Interviewer: The target is an ISL3 family transposase from Rhodoblastus, possibly just one domain of it. Its sequence is: MAESAPPTIADLKRMGLTGVLPLCRDCKHSGAVDFDALHLPDDTPFPLILRARRFRCEHCGSRDCQVTPDWRNYRASGMGR

The binder is an antibody Fv, numbered sequentially along each chain, and starts as: VH: QVQLQQSGPELVRPGASVKMSCKASGYTSPLYPLHWVKQRPGQALEWIGMIAPAFGFLTLNQKFRGKATLNVDKSSNTAYMQLSSLTSEDSAVYYCARQEIGIDYWGQGTTLTVSS VL: DIQMTQSPASLSASVGETVTITCRASENIKNYLTWYQQKQGKSPQLLVYNANNLAEGVPSRFSGSGSGTQFSLKINSLQPEDFGGYFCQHLDTQLSTFGGGTKLEVK

Where does it sit?

Designer: On a site centred on the target's loop around W71, R72, N73 and Y74, flanked by a hydrophobic patch that includes P7, L12, M15 and F46. These structures and binding outcomes are all predictions, with no affinity measurements behind them.

Interviewer: The first mutant pairs heavy-chain L58M with light-chain Y32N. What happens?

Designer: L58 has no steady target contact, while Y32 lies against the target's R72 and N73 and hydrogen-bonds to N73. Predicted affinity falls, and no reliable pose emerges. Losing the ring is a plausible cause, though the replacements cannot be separated.

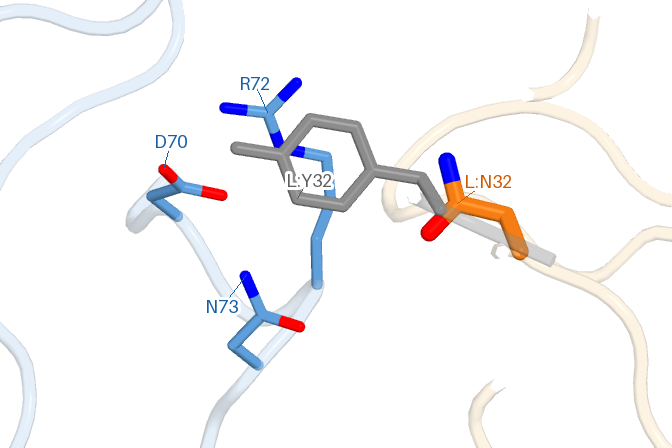
Light-chain Y32N near target D70, R72 and N73, with the old side chain gray, the new one orange and target residues blue. Each close-up shows one of several predicted models, with close polar atoms joined by dashes; the description keeps to bonds found in a majority of the models.

Interviewer: What about heavy-chain F57M with light-chain Y32W?

Designer: F57 rests on the target's Q66 and T68, and Y32 on R72 and N73. The pair is expected to reduce affinity. The binder's placement becomes uncertain; either replacement could spoil a fit made by the original ring.

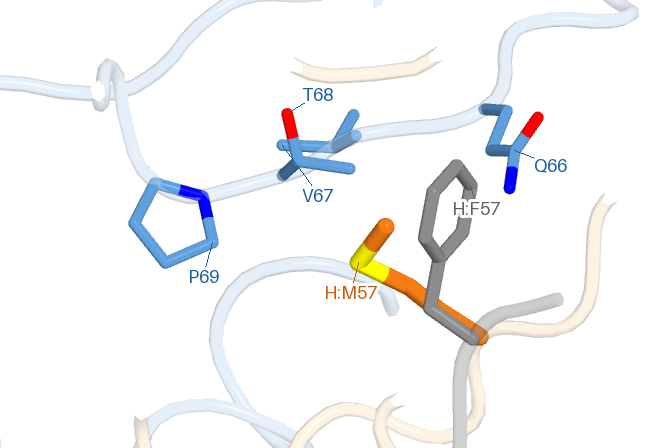
Heavy-chain F57M beside target Q66, V67, T68 and P69.

Interviewer: And heavy-chain F55P with light-chain L91W?

Designer: F55 nestles among the target's P7, L12, F46, P69 and W71, whereas L91 only grazes R72. Computed binding goes down, with no trustworthy pose. Proline probably cannot fill phenylalanine's space, but the tryptophan may contribute too.

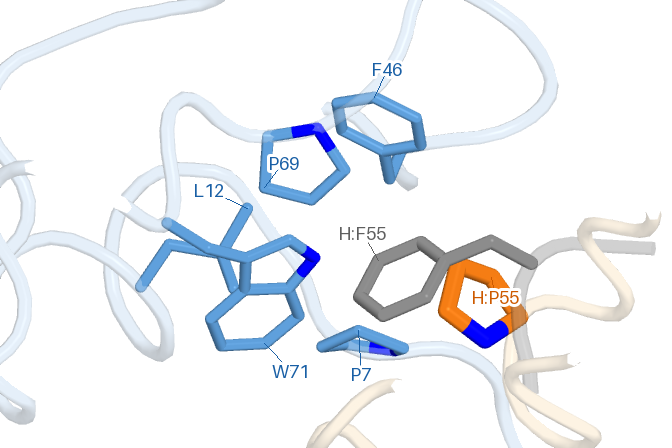
Heavy-chain F55P among target P7, L12, F46, P69 and W71.

Interviewer: Suppose heavy-chain L31Y accompanies light-chain Y32N.

Designer: L31 touches the target's P7 and M15, and its backbone hydrogen-bonds to W71; Y32 meets R72 and N73. This is predicted to be deleterious. Without a dependable pose, and with Y32N present, L31Y cannot be judged alone.

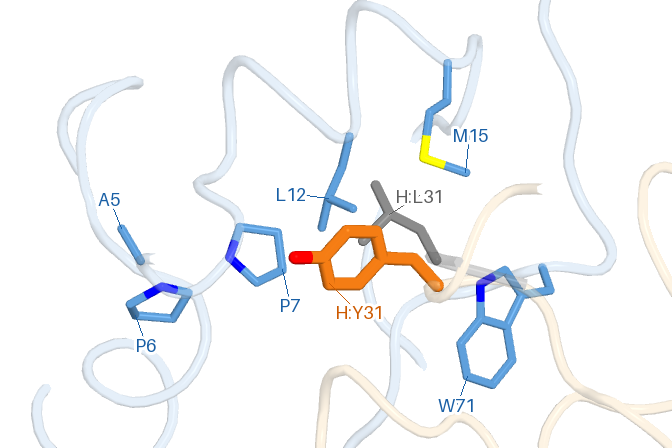
Heavy-chain L31Y, laid onto the earlier design's pose, with target P7, L12, M15 and W71.

Interviewer: How does heavy-chain P33R fare?

Designer: P33 sits against the target's W71. Predicted affinity falls against the running best, still the starting design. The pose is unresolved, but a long, charged side chain likely suits that spot less than compact proline.

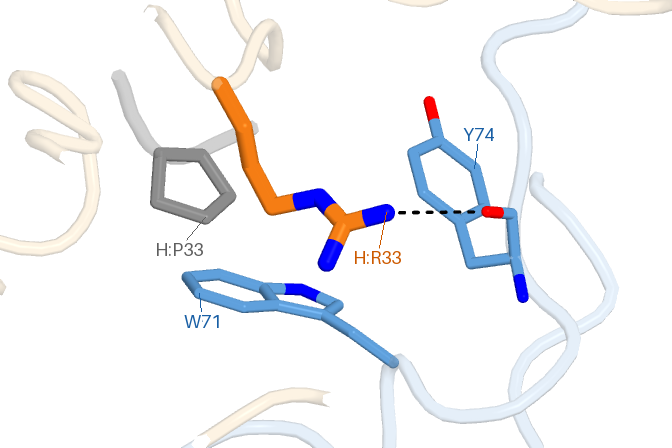
Heavy-chain P33R near target W71 and Y74.

Interviewer: And light-chain Y32R by itself?

Designer: It removes the tyrosine contacting the target's R72 and N73. Computed binding goes down sharply, and no convincing pose remains. Arginine may repel R72, and the other mutants here are also consistent with a preference for tyrosine.

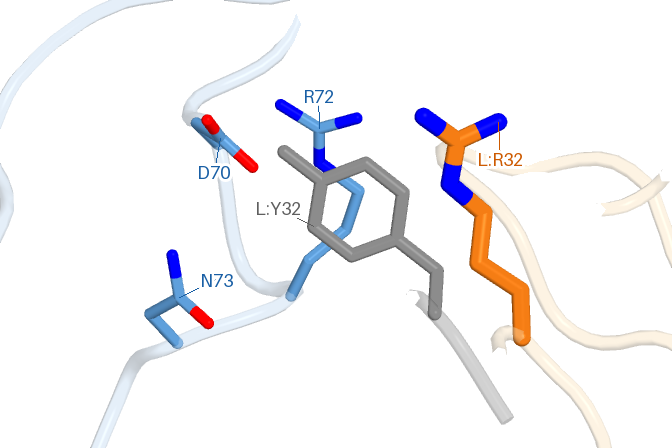
Light-chain Y32R near target D70, R72 and N73.

Interviewer: What does heavy-chain I101K do?

Designer: I101 leans on the target's Y74. The replacement is expected to enhance affinity, so this mutant becomes the running best. Lysine keeps that contact, the pose shifts, and heavy-chain Q99 gains a hydrogen bond to the backbone of target W71. Lysine's carbon chain and positive tip can both suit an aromatic ring, though the benefit may come from the repositioning.

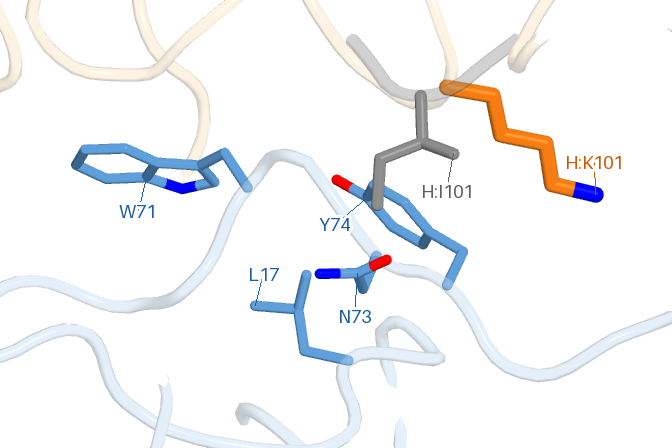
Heavy-chain I101K with target L17, W71, N73 and Y74.

Interviewer: On that background, what about heavy-chain P33E?

Designer: Proline's partner is again the target's W71. Predicted affinity falls steeply, and the binder cannot be placed with confidence. Taken with P33R, this suggests the position prefers a small nonpolar residue to either charge.

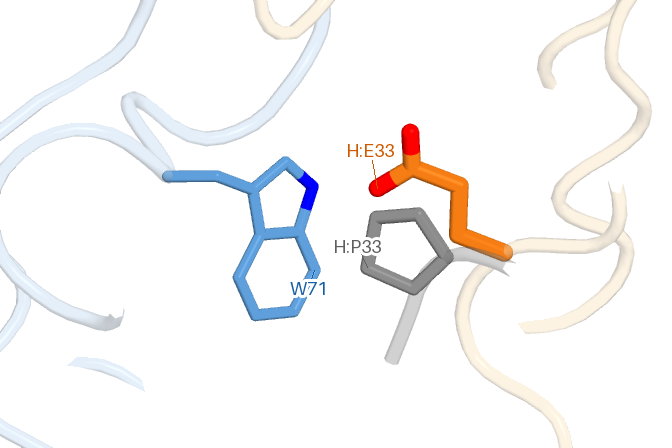
Heavy-chain P33E beside target W71.

Interviewer: And light-chain Q94L?

Designer: Q94 contacts the target's L23. The replacement is predicted to be neutral and is not kept. Leucine touches L23 too, so extra hydrophobicity apparently adds little here.

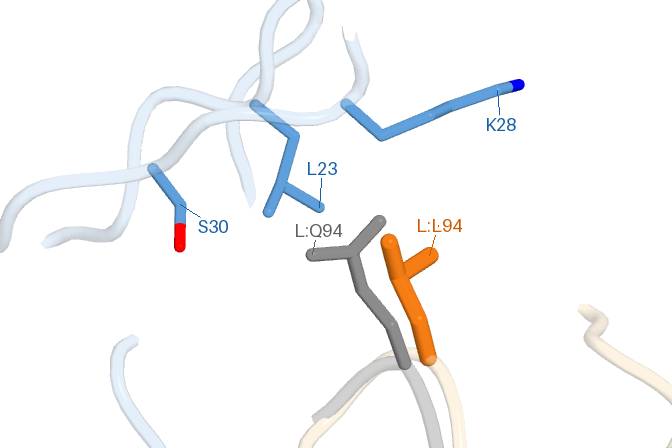
Light-chain Q94L near target L23, K28 and S30.

Interviewer: What comes of heavy-chain L31P?

Designer: In the running best, L31 spans the target's P7 and M15. Computed binding goes down. Proline retains M15 but loses P7, presumably because it lacks leucine's reach.

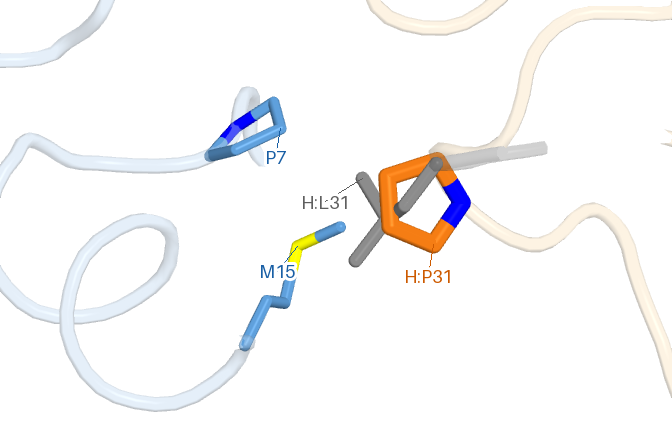
Heavy-chain L31P with target P7 and M15.

Interviewer: How about light-chain L91I and T93V together?

Designer: L91 brushes the target's R72, and T93 lies on L21 and W71. Predicted affinity rises, and both replacements enter the running best. I91 skims W71 and R72, while V93 keeps threonine's partners. Elsewhere on the light chain, N50 gains a hydrogen bond to the target's Y74 backbone and N53 reaches A76, although Y32 loses its hydrogen bond to N73 and D92 its salt bridge with R72. Swapping a hydroxyl for a methyl plausibly suits V93's nonpolar neighbours, but neither replacement can take sole credit.

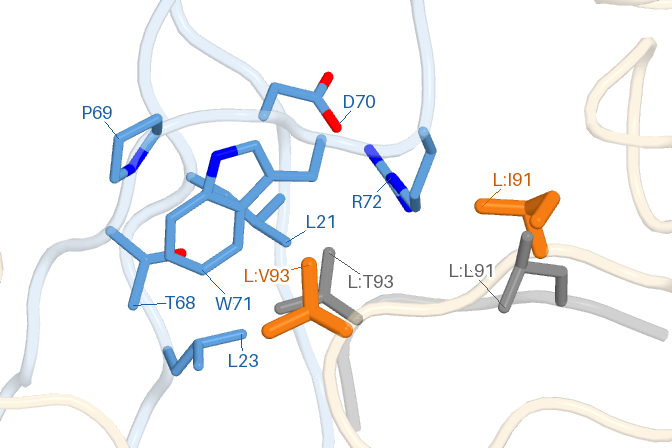
Light-chain T93V and L91I near target L21, D70, W71 and R72.

Interviewer: What if the replacement is heavy-chain L31D?

Designer: L31 still rests on the target's P7 and M15. Aspartate is predicted to be strongly deleterious. It keeps only M15. Heavy-chain Y32 picks up target Y74, but heavy-chain Q99 and E100 lose their hydrogen bonds to W71 and Y74, and light-chain N53 leaves A76. Like proline, aspartate may be too short, and its charge probably suits this hydrophobic patch poorly.

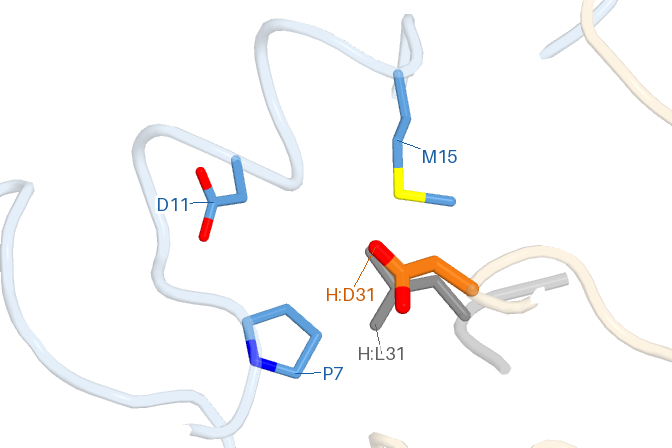
Heavy-chain L31D near target P7, D11 and M15.

Interviewer: And heavy-chain Y32I with light-chain I91W?

Designer: This Y32 touches the target's M15, and I91 is in marginal contact with W71 and R72. Predicted affinity is essentially unchanged, so the running best stands. I32 contacts M15 and Y74, and W91 settles against W71. Other contacts form, including a heavy-chain L31 backbone hydrogen bond to W71, but heavy-chain Q99 and E100 and light-chain N50 lose hydrogen bonds to the target loop. Gains and losses seem to cancel.

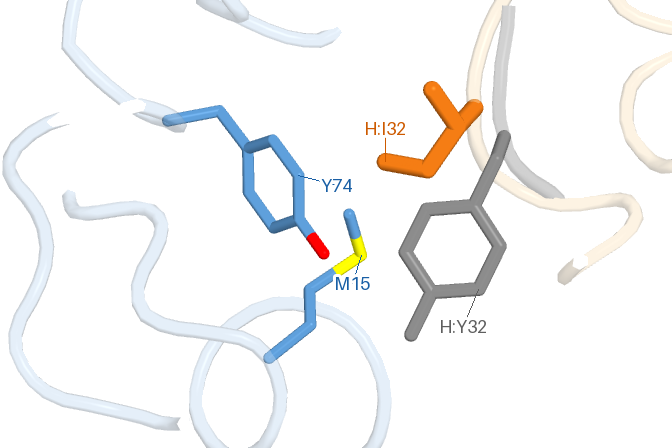
Heavy-chain Y32I with target M15 and Y74.

Interviewer: What happens with heavy-chain E100H?

Designer: E100 hydrogen-bonds to the target's Y74 through its own backbone. Computed binding goes up, making this mutant the running best. Histidine packs against Y74 and hydrogen-bonds to the backbone of target M15, though heavy-chain L31 loses touch with M15. A ring that can both pack and hydrogen-bond likely links these parts of the site better than glutamate.

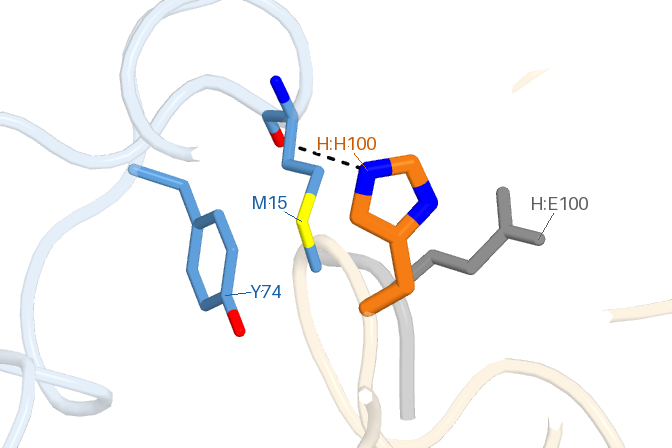
Heavy-chain E100H with target M15 and Y74.

Interviewer: And heavy-chain F55Q?

Designer: F55 occupies the hollow lined by the target's P7, L12, F46, P69 and W71. The replacement is expected to reduce affinity greatly. Glutamine loses P7 and L12, the pose moves, and light-chain Y49 gives up its hydrogen bond to the target's S77 backbone. As the proline mutant also hints, the hollow seems to need a large hydrophobic side chain.

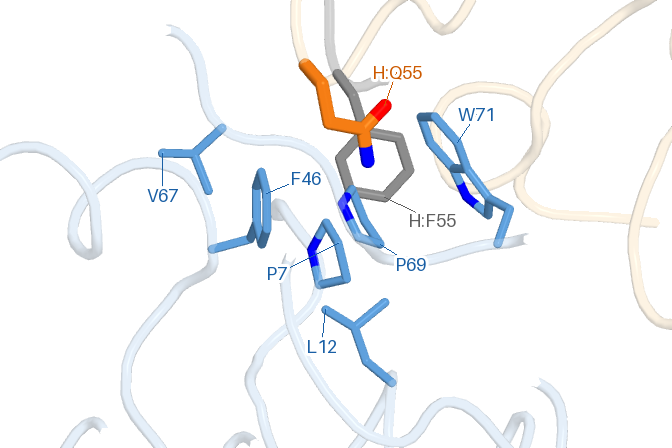
Heavy-chain F55Q among target P7, L12, F46, P69 and W71.

Interviewer: What about heavy-chain F57M with light-chain N53L?

Designer: F57 now covers the target's L23, Q66, T68 and W71, and N53 touches A76. Predicted affinity falls. Methionine keeps only T68 and W71, while leucine stays on A76. Light-chain I91 gains packing on R72, but light-chain V93 leaves W71 and the Y49 bond to S77 disappears. Both F57M mutants suggest the broad ring matters, though neither isolates it.

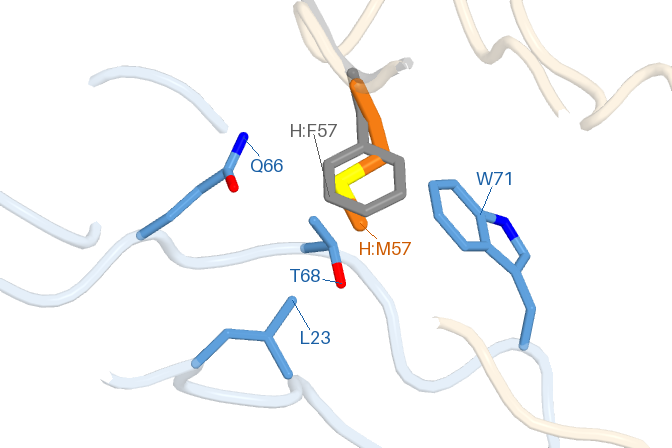
Heavy-chain F57M near target L23, Q66, T68 and W71.

Interviewer: And heavy-chain I103L?

Designer: I103 makes no lasting contact with the target. Computed binding stays about level, and the replacement is dropped. Leucine makes none either; light-chain V93 gains target R72 while light-chain Y32 loses packing on N73. A conservative swap away from the contact surface apparently matters little.

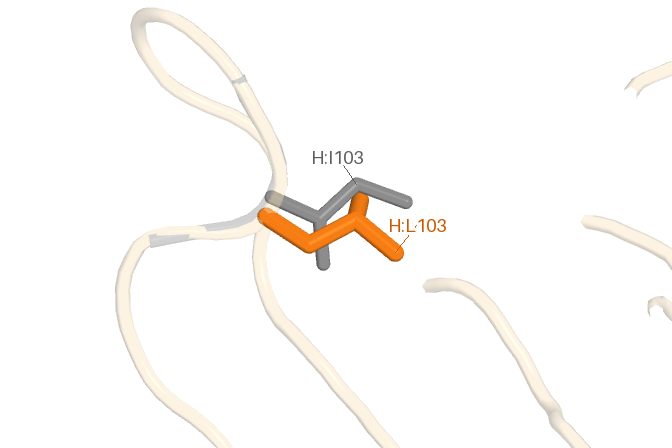
Heavy-chain I103L, with no target residue close enough to draw.

Interviewer: How do heavy-chain T28Q and Q99V fare together?

Designer: T28 has no steady partner, while Q99 hydrogen-bonds to the target's W71 backbone. The pair is predicted to be highly deleterious. Q28 stays clear of the target, V99 meets Y74 and R75, and the pose shifts. Heavy-chain D104 gains a salt bridge with R75, and heavy-chain L31 and Y32 add packing, but heavy-chain H100 and K101 both leave Y74, and H100 loses its bond to M15. Valine's side chain cannot hydrogen-bond, which may unseat the loop, although T28Q is not ruled out.

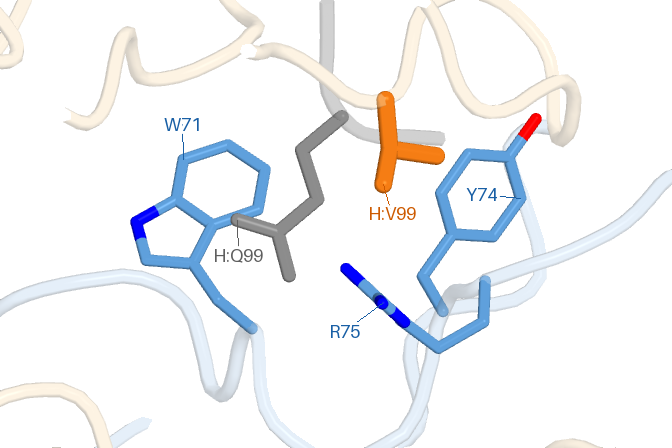
Heavy-chain Q99V near target W71, Y74 and R75.

Interviewer: Which design comes out best overall?

Designer: The one carrying heavy-chain E100H and I101K with light-chain L91I and T93V. Its predicted affinity is far above the starting design's, with moderate confidence in the modelled interface. Its sequence is: VH: QVQLQQSGPELVRPGASVKMSCKASGYTSPLYPLHWVKQRPGQALEWIGMIAPAFGFLTLNQKFRGKATLNVDKSSNTAYMQLSSLTSEDSAVYYCARQHKGIDYWGQGTTLTVSS VL: DIQMTQSPASLSASVGETVTITCRASENIKNYLTWYQQKQGKSPQLLVYNANNLAEGVPSRFSGSGSGTQFSLKINSLQPEDFGGYFCQHIDVQLSTFGGGTKLEVK

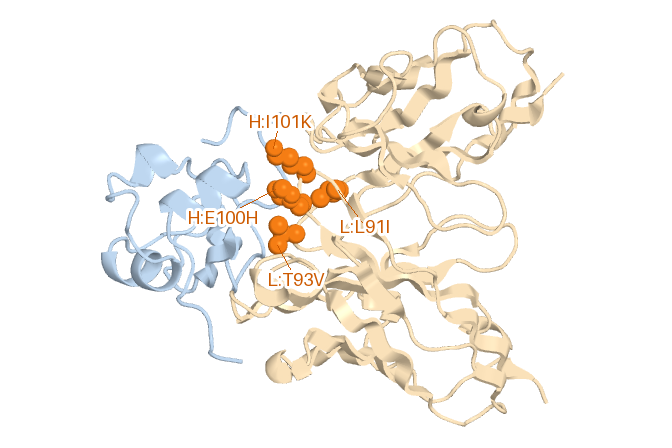
The final complex, target pale blue and binder pale orange, with side chains that differ from the start as orange spheres.

Interviewer: So what does this target want from a binder?

Designer: The predictions favor nonpolar packing around the target's W71, from heavy-chain P33, M50, A52, F55 and F57 and light-chain V93. Heavy-chain 33 suits compact proline, 55 and probably 57 a broad aromatic ring, and 31 a leucine that reaches target P7.

Along the rest of the target loop, they favor side chains that hydrogen-bond or lie against its residues: heavy-chain Q99 at the W71 backbone, heavy-chain H100 and K101 at Y74, and light-chain Y32 at R72 and N73, with light-chain Y49 and N50 bonding to the loop's backbone. Light-chain 94 and heavy-chain 103 tolerate leucine without predicted gain.

They disfavor charge at heavy-chain 33, aspartate or proline at heavy-chain 31, glutamine at heavy-chain 55 and arginine at light-chain 32, and they warn against new contacts that come at the cost of the heavy chain's hold on Y74.